# A minibinder interface on a Rhodospirillales nucleotidyl transferase domain

The surface covered by the binder combined a helical face, an adjoining set of strands and several loops, with hydrophobic patches lying among charged side chains. It belonged to a polymerase nucleotidyl transferase domain-containing protein from Rhodospirillales. All structures and binding effects described here were inferred by computation, not observed experimentally.

Target sequence: MKTVQDILPPDQAAQVVAYKAAVERELPGRVARVVLFGSRARGDATEDSDYDLAVYVRDMGDRLAVGETLSDAAYEYVLRGVFIRAIPFPASELEQEPHSELAENIAHDGVVVQ

Starting minibinder, 91 residues: MSRVKIELDEEFVRKFLALRSDLYYYAEDDPDDEDFLRYARDFFNARADEIGLLGLEPEEVETMSAEELFARLRKVLRIIQDAIREEAASR

Predicted structure:
Amino acid sequence: MKTVQDILPPDQAAQVVAYKAAVERELPGRVARVVLFGSRARGDATEDSDYDLAVYVRDMGDRLAVGETLSDAAYEYVLRGVFIRAIPFPASELEQEPHSELAENIAHDGVVVQ
Amino acid sequence: MSRVKIELDEEFVRKFLALRSDLYYYAEDDPDDEDFLRYARDFFNARADEIGLLGLEPEEVETMSAEELFARLRKVLRIIQDAIREEAASR
Repeated sequence: MKTVQDILPPDQAAQVVAYKAAVERELPGRVARVVLFGSRARGDATEDSDYDLAVYVRDMGDRLAVGETLSDAAYEYVLRGVFIRAIPFPASELEQEPHSELAENIAHDGVVVQ
Repeated sequence: MSRVKIELDEEFVRKFLALRSDLYYYAEDDPDDEDFLRYARDFFNARADEIGLLGLEPEEVETMSAEELFARLRKVLRIIQDAIREEAASR
């Protein structure tokens, strides 16, 4: 399986890996996987493209609260022009067939962070 | 192409980031989720003066269908993202 280090320039890959680490600190023991998808994963991104991240979370609970945690962690990156858009998914979806166009795109194009 | 002067304080930008990510999910997977719809309408109401420059009244936001709300949100969020991108580039 390819990783972000295989497809992104080293400085960009480092930003994504650092973001994952920040999320893991905020949600200890709850991050099952982080997957880059969208144009950056497909290789058709521009300089202004988002870094679309699917974050698979154990024990989701209040999804909006988890989403807020992910977006709060992205704040410092966005201020520097690194537009991280992180979307939480229940970790159980890693073992399921995609049920939406978004989930299909992640399964098809996704590249693991680390 | 209109220029929108939006004050980009930290609280506003944090709410924008959360809403932008959530919209991407909810529009596809659960467009009728009541908690998200309430959260999205609250985002518009928090900065009524700035959002009002886009021709929306708070009463319109409260009565919109979910479909109309998402279409308006996509437009507003794009404008805000462009403003943030321009500010980041100027530093």

Binder helix 1 ran from target Y75, across the strand bearing target R85 and I87, to target S100 and L102. Binder helix 4 met target D48, D50 and F83. A script chose the changes, and each candidate was built on and compared with the reference, the best design up to that point. Changed residues always belong to the binder and their contact partners to the target; both chains began with an I84 and an R85.

## Helix 1 across the target's strands and helical face

Candidate 1 carried R20L+Y24W. Binder R20 had formed a salt bridge with target D50 and a hydrogen bond to the backbone of target I84, while Y24 lay against target F37, R85, I87 and L102. With this pair included, the binder was predicted to fall far short of the reference. No reliable pose emerged. Loss of the salt bridge and crowding by the larger indole were both plausible causes.

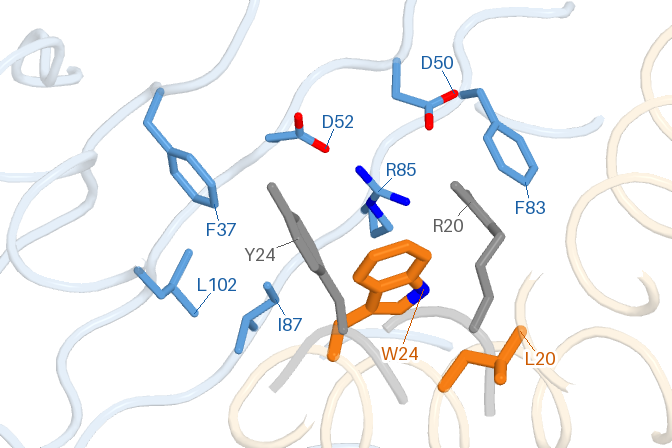
R20L+Y24W near target F37, D50, R85 and I87, with old side chains in gray, new ones in orange and target residues in blue. The close-ups each come from a single predicted structure, whose polar contacts are dashed; the text follows the consensus of the predictions, so the two can differ.

Candidate 2 carried V13I+R14K+L17S+A18H. Binder V13, R14 and L17 had surrounded target Y75, with R14 also forming a salt bridge to D72 and L17 reaching V78; A18 only grazed E68 and S71. With these changes, the modelled hold on the target tightened, and all four passed into the new reference. H18 lay against target G67, E68 and S71 and hydrogen-bonded to the backbone of L64 and E68, while I13 reached V78. This fuller coverage of the target helix may have outweighed the lost salt bridge and leucine packing, although no change was isolated.

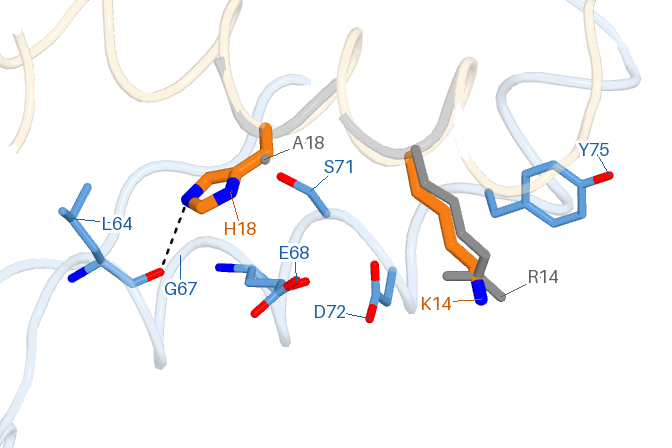
A18H and R14K beside target L64, G67, E68, S71, D72 and Y75.

Candidate 3 introduced Y25G+I84V. Binder Y25 had rested on target R63, I87 and F89, and binder I84 on V78 and F83. The model indicated a greatly weakened interface. G25 scarcely reached the target, and V84 retained only F83. Glycine removes a broad packing surface and tends to destabilize helices, which made it a likely contributor.

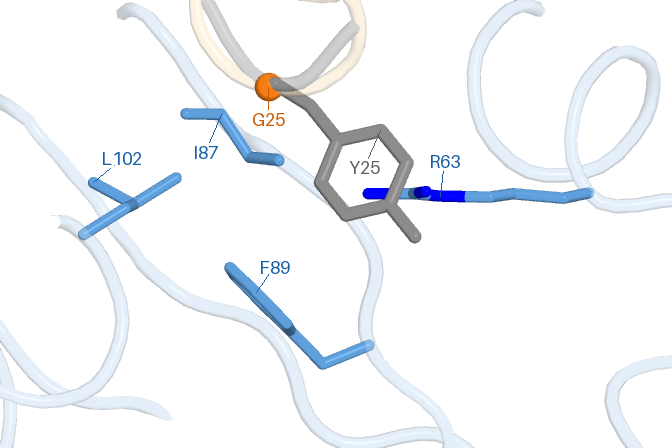
Y25G beside target R63, I87, F89 and L102.

## The L64 edge and the flanking loops

Candidate 4 altered helix 2 with D35S+F36L. Both original residues had only brushed target L64. With the pair in place, predicted binding was much weaker than for the reference. Neither replacement made a persistent contact, and a few helix 1 interactions lapsed. Direct contacts did not explain so large an effect; F36 may have supported the binder's own fold.

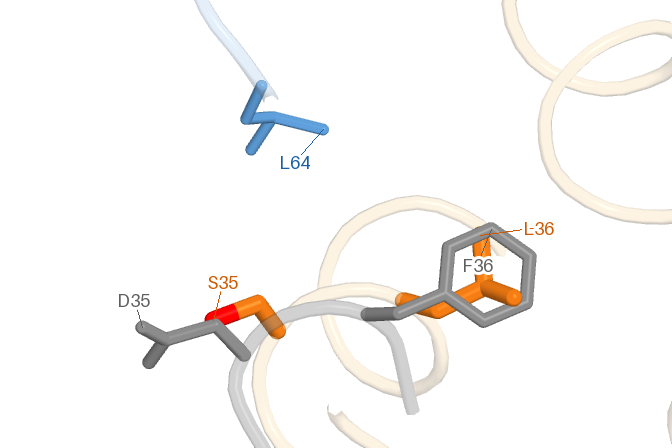
D35S+F36L near target L64.

Candidate 5 combined I13A+F16M+D22P+Y25F. Binder I13 had touched target Y75 and V78, F16 had met F83, D22 had paired with R63, and Y25 had covered R63, I87 and F89. A binder carrying this set was expected to underperform the reference severely, and it could not be placed with confidence. Proline may have distorted the main binding helix, though the other changes could also have contributed.

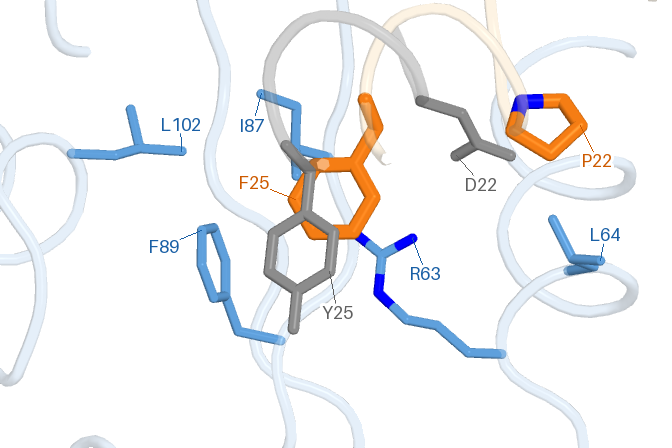
Y25F and D22P, overlaid on the reference pose, near target R63, L64, I87 and F89.

Candidate 6 carried D22L+D29P. Binder D22 had made a salt bridge with target R63, and D29 a hydrogen bond with S100. With these changes, the computed hold loosened. L22 settled against target L64, P29 had no lasting partner, and binder Y26 lost its packing against R63 and L64. The new hydrophobic contact apparently did not repay these losses.

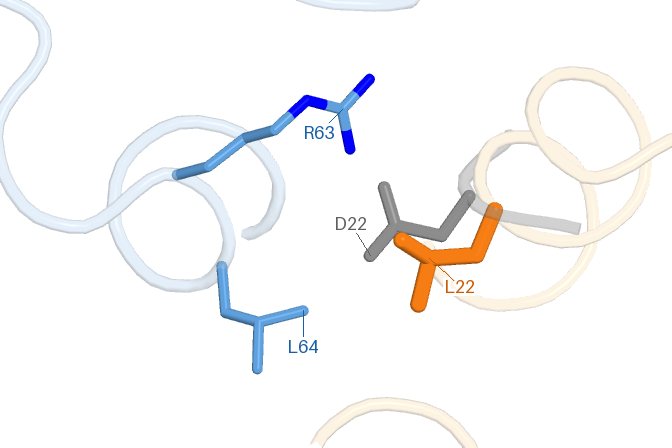
D22L beside target R63 and L64.

Candidate 7 introduced E10M+Y24A+R85Q+A88H. Binder E10 had touched target Y75, Y24 the patch around F37 and I87, and A88 target R80; binder R85 had contacted F83 and formed a salt bridge with D48. According to the model, the set weakened the interface sharply. M10 stayed on Y75 and H88 added a hydrogen bond to the R80 backbone, but A24 hardly reached the target and Q85 kept only F83. Losing the charge pair, perhaps compounded by the smaller residue at 24, was a plausible cause.

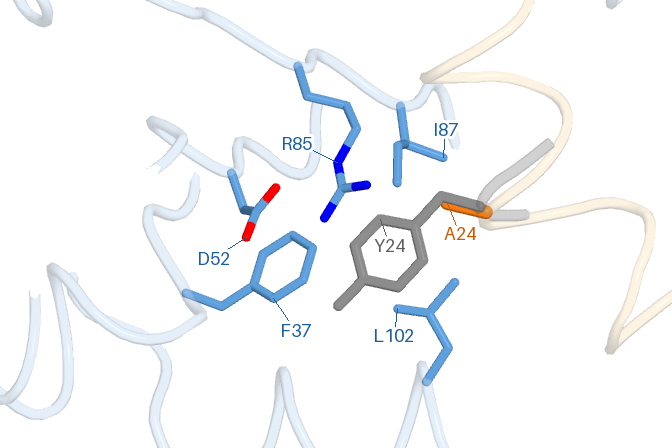
Y24A among target F37, D52, R85, I87 and L102.

Candidate 8 carried E28V+A88R. Binder E28 had contacted target E101 and L102, hydrogen-bonding to the E101 backbone despite their like charges, and A88 had touched R80. With both changes in place, modelled binding was weaker than for the reference. V28 only skimmed E101, while R88 remained against R80. The lost contacts at 28, or a positive charge added beside a target arginine, could have been responsible.

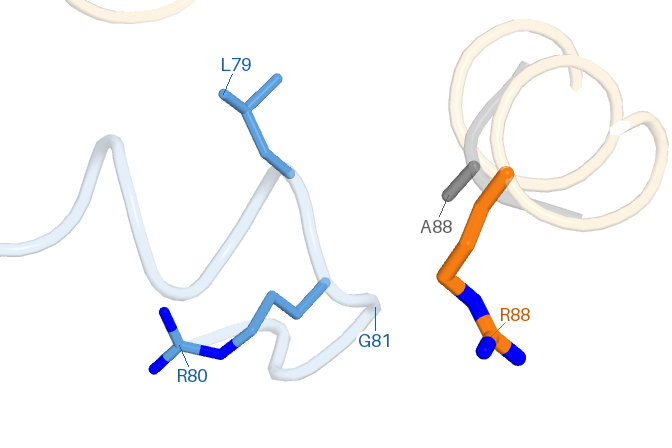
A88R beside target L79, R80 and G81.

Candidate 9 combined I13A+Y26L+F36A+R85V. Binder I13 had lain against target Y75 and V78, Y26 against R63 and L64, and binder R85 against D48 and F83; F36 had grazed L64. With this set included, the binder was predicted to trail the reference by a wide margin. Its placement was uncertain, but shrinking side chains on three helices at once probably cost both interface area and internal support.

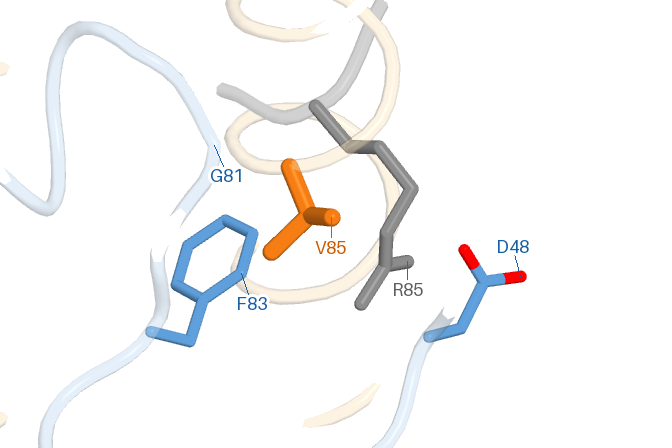
R85V, overlaid on the reference pose, near target D48, G81 and F83.

Candidate 10 introduced E10Q+F16W+Y26H+Q81L. Binder E10 had touched target Y75, and Y26 both R63 and L64; F16 and Q81 shared F83, with Q81 also hydrogen-bonded to D50. The predicted hold on the target loosened. Q10, W16 and L81 kept their packing partners, but leucine could not supply the bond to D50, and H26 exchanged its packing for a hydrogen bond to R63. Either difference might have mattered.

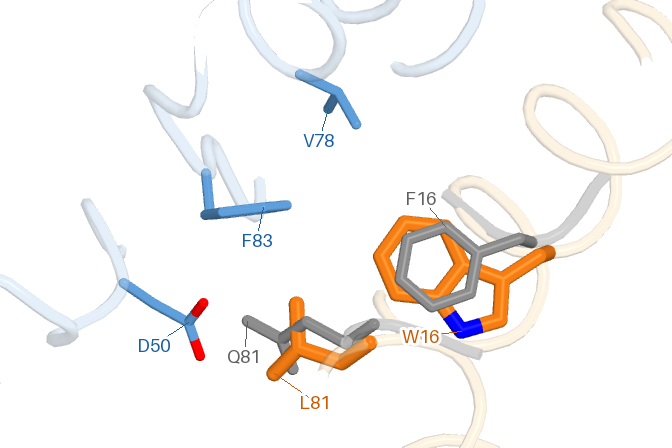
Q81L and F16W near target D50, V78 and F83.

## The middle of helix 1 and the R63 to I87 surface

Candidate 11 carried D22Q+Y24K. Binder D22 had paired with target R63, and Y24 had covered target F37, R85, I87 and L102. The model indicated a stronger interface, and the pair was carried forward in the new reference. Q22 gave up the salt bridge for a hydrogen bond to the backbone of target A86. K24 still lay along F37, I87 and L102, though close to the like charge of target R85. Glutamine's reach to the strand may have helped while lysine's aliphatic stem stood in for the ring, but their contributions were not separated.

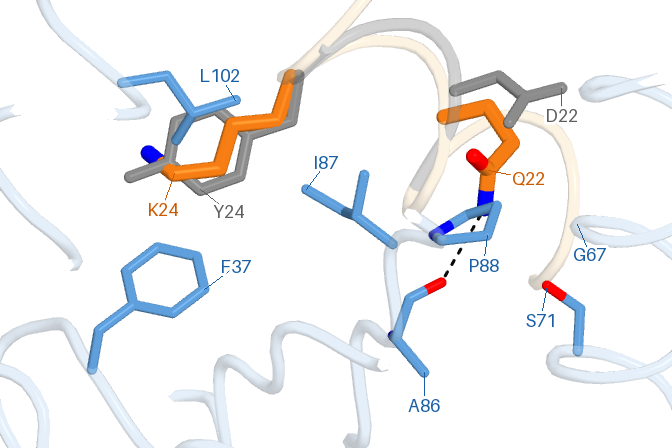
D22Q+Y24K near target F37, A86, I87 and L102.

Candidate 12 introduced Y26F+D29S. Binder Y26 had rested on target R63 and L64, and D29 had hydrogen-bonded to S100. With these changes in place, computed binding was weaker than for the reference. F26 kept both partners, S29 only brushed S100 and L102, and the bond to the target A86 backbone passed from binder Q22 to S21. These modest shifts did not clearly explain the result.

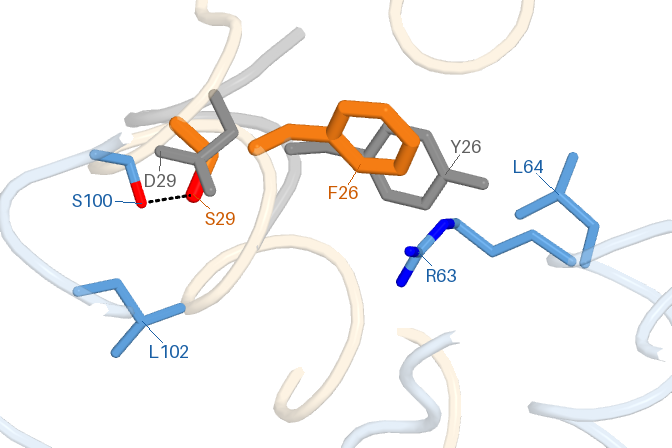
Y26F+D29S near target R63, L64, S100 and L102.

Candidate 13 combined I13M+S17T+Q22L+Y25K. Binder I13 had touched target Y75 and V78, S17 had made only glancing contacts, Q22 had bonded to the A86 backbone, and Y25 had covered R63, I87 and L102. This binder was expected to underperform the reference. M13 and T17 extended the packing on the target helix, but L22 traded its hydrogen bond for contact with L64, and K25, while still touching I87, approached R63. Repulsion in place of aromatic packing may have outweighed the gains.

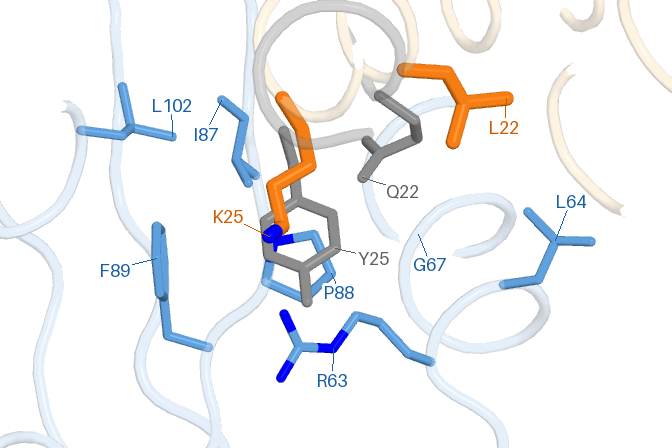
Y25K and Q22L near target R63, L64, I87 and L102.

Candidate 14 carried K14W+S21Q+D35H+I84L. Binder K14 had contacted target D72 and Y75, S21 target R85, and binder I84 both V78 and F83; D35 had skimmed L64. With this set, the modelled hold loosened drastically, and no dependable pose was obtained. Position 21 sat close to the target strand and may have lacked room for glutamine, although the cause remained unresolved.

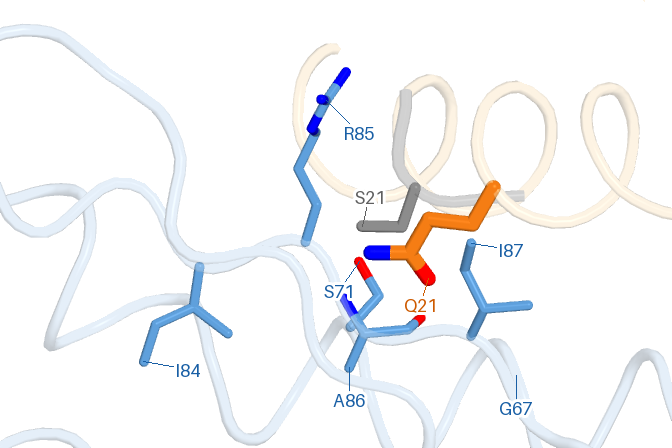
S21Q beside target S71, I84, R85, A86 and I87.

## The E68 helix and the F83 patch

Candidate 15 introduced H18L+D29A+D35E+I84V. Binder H18 had lain against target L64, G67, E68 and S71, bonding to the E68 backbone. D29 had bonded to S100, D35 had grazed L64, and binder I84 had met V78 and F83. By the model's account, the interface remained about as strong, and the reference was retained. L18 preserved most of the histidine's packing, and E35 reached L64 near the like-charged target D62. A29 lost contact and V84 nearly did, suggesting that those contacts were dispensable or compensated here.

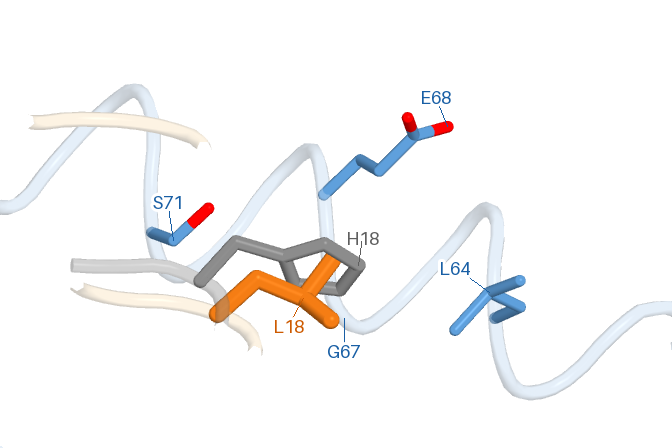
H18L against target L64, G67, E68 and S71.

Candidate 16 combined K14H+H18N+Q22Y+R85W. Binder K14 had touched target D72 and Y75, H18 the helix around E68, and Q22 the A86 backbone, while binder R85 paired with D48. With these changes in place, predicted binding was far weaker than for the reference. H14, N18 and Y22 hydrogen-bonded to D72, S71 and the L64 backbone, respectively, and W85 spread over E47, D48, G81 and F83. Binder R78 took up a salt bridge with D48. These plentiful contacts explained the outcome poorly, though reduced coverage at 18 or the missing arginine at 85 may have contributed.

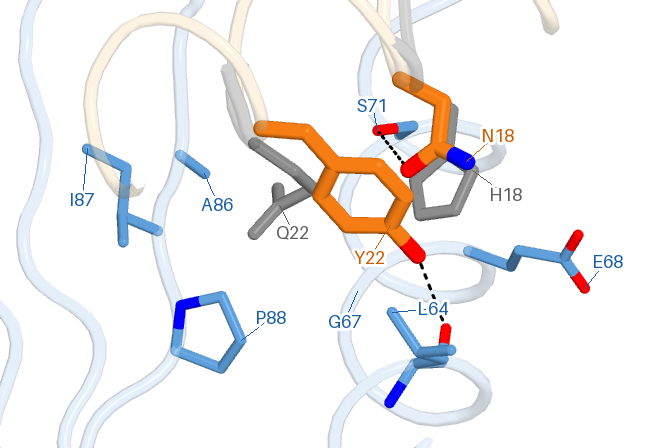
H18N and Q22Y near target L64, E68, S71 and A86.

Candidate 17 carried K24L+D35Y+F36E+I84Y. Binder K24 had lain along target F37, I87 and L102, D35 and F36 had brushed L64, and binder I84 had touched V78 and F83. With this set included, the binder was computed to fall well behind the reference, with no trustworthy placement. A charge replacing F36 might have disturbed the fold, or tyrosine at 84 might have crowded the interface.

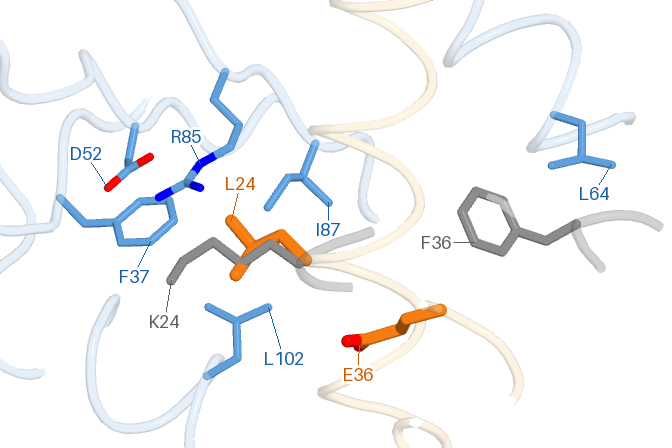
K24L and F36E near target F37, L64, I87 and L102.

Candidate 18 introduced H18K+R20Y. Binder H18 had covered the target helix around E68, and R20 had formed a salt bridge with D50 while lying against target R85. With this pair, the predicted hold loosened greatly, and the pose was unresolved. As in candidate 1, the arginine facing D50 had been removed, which suggested an anchoring role, although a second change accompanied it each time.

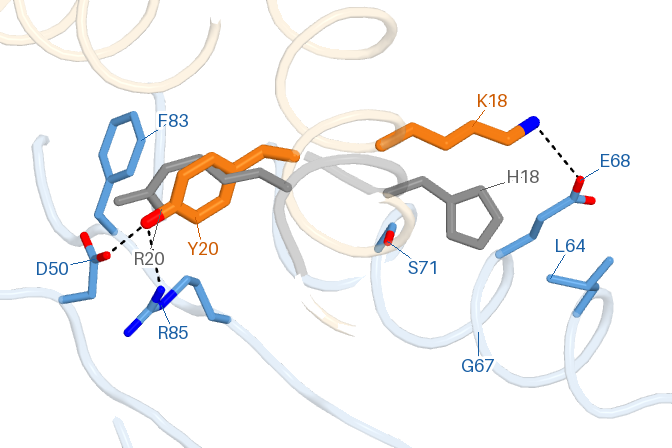
H18K+R20Y near target D50, E68, S71, F83 and R85.

Candidate 19 carried K24N+I84V. Binder K24 had contacted target F37, I87 and L102, and binder I84 had contacted V78 and F83. The model indicated essentially unchanged interface strength, so the reference stood. N24 had no steady partner and V84 made only faint contact, while binder Q22 and Y26 gained hydrogen bonds to target R63. Packing at 24 and 84 therefore appeared nonessential here, perhaps because neighbouring residues compensated.

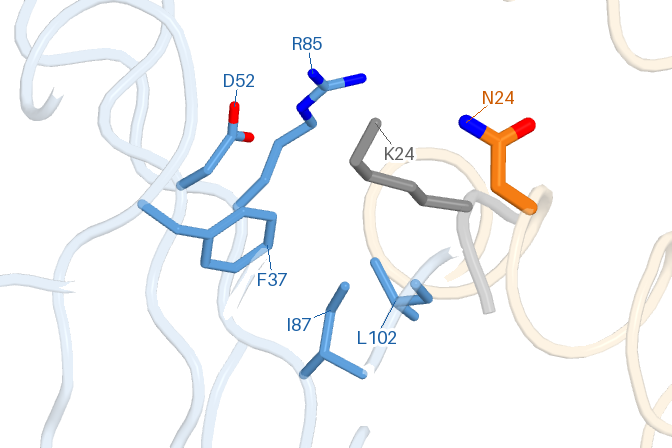
K24N near target F37, D52, R85, I87 and L102.

## The interface as a whole

The best design was candidate 11, which carried V13I+R14K+L17S+A18H together with D22Q+Y24K. It was predicted to bind far better than the starting design, and its interface was modelled with confidence.

Final sequence: MSRVKIELDEEFIKKFSHLRSQLKYYAEDDPDDEDFLRYARDFFNARADEIGLLGLEPEEVETMSAEELFARLRKVLRIIQDAIREEAASR

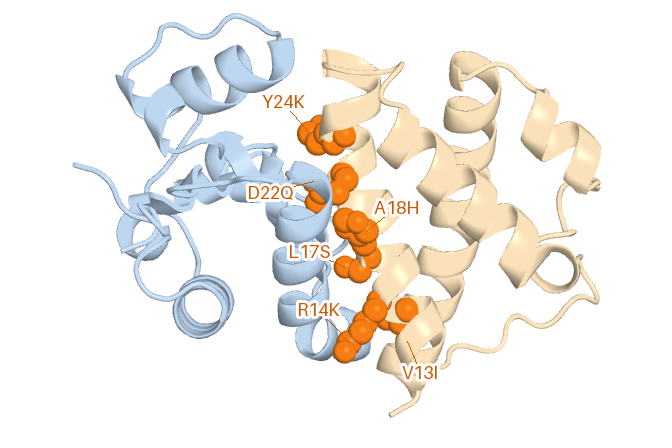
The final complex, with the target in pale blue, the binder in pale orange and side chains that differ from the start as orange spheres.

The predictions favored an interface carried mainly by binder helix 1. Isoleucine at 13 and the lysine stem at 14 covered target Y75, and a medium-sized side chain at 18, histidine or leucine, lay along the target helix at G67 and E68. Arginine at 20 paired with target D50, a small serine at 21 fitted against the strand, and glutamine at 22 reached the target A86 backbone. Tyrosines at 25 and 26 together covered target R63, L64 and I87. On helix 4, the favored arrangement kept binder Q81 against target F83 and binder R85 paired with target D48. There was some latitude for asparagine at binder position 24, alanine at 29, glutamate at 35 and valine at 84.

The predictions disfavored candidates that replaced binder R20 or R85, either of those tyrosines, or F36 despite its slight target contact. They also disfavored those with glycine or proline in helix 1, a larger residue at 21, or a positive charge at 25 beside target R63. Because every candidate combined several changes, these preferences remained inferences from combinations. Taken together, they pointed to an intact binding helix with broad packing and well-placed arginines facing the target's acidic loop.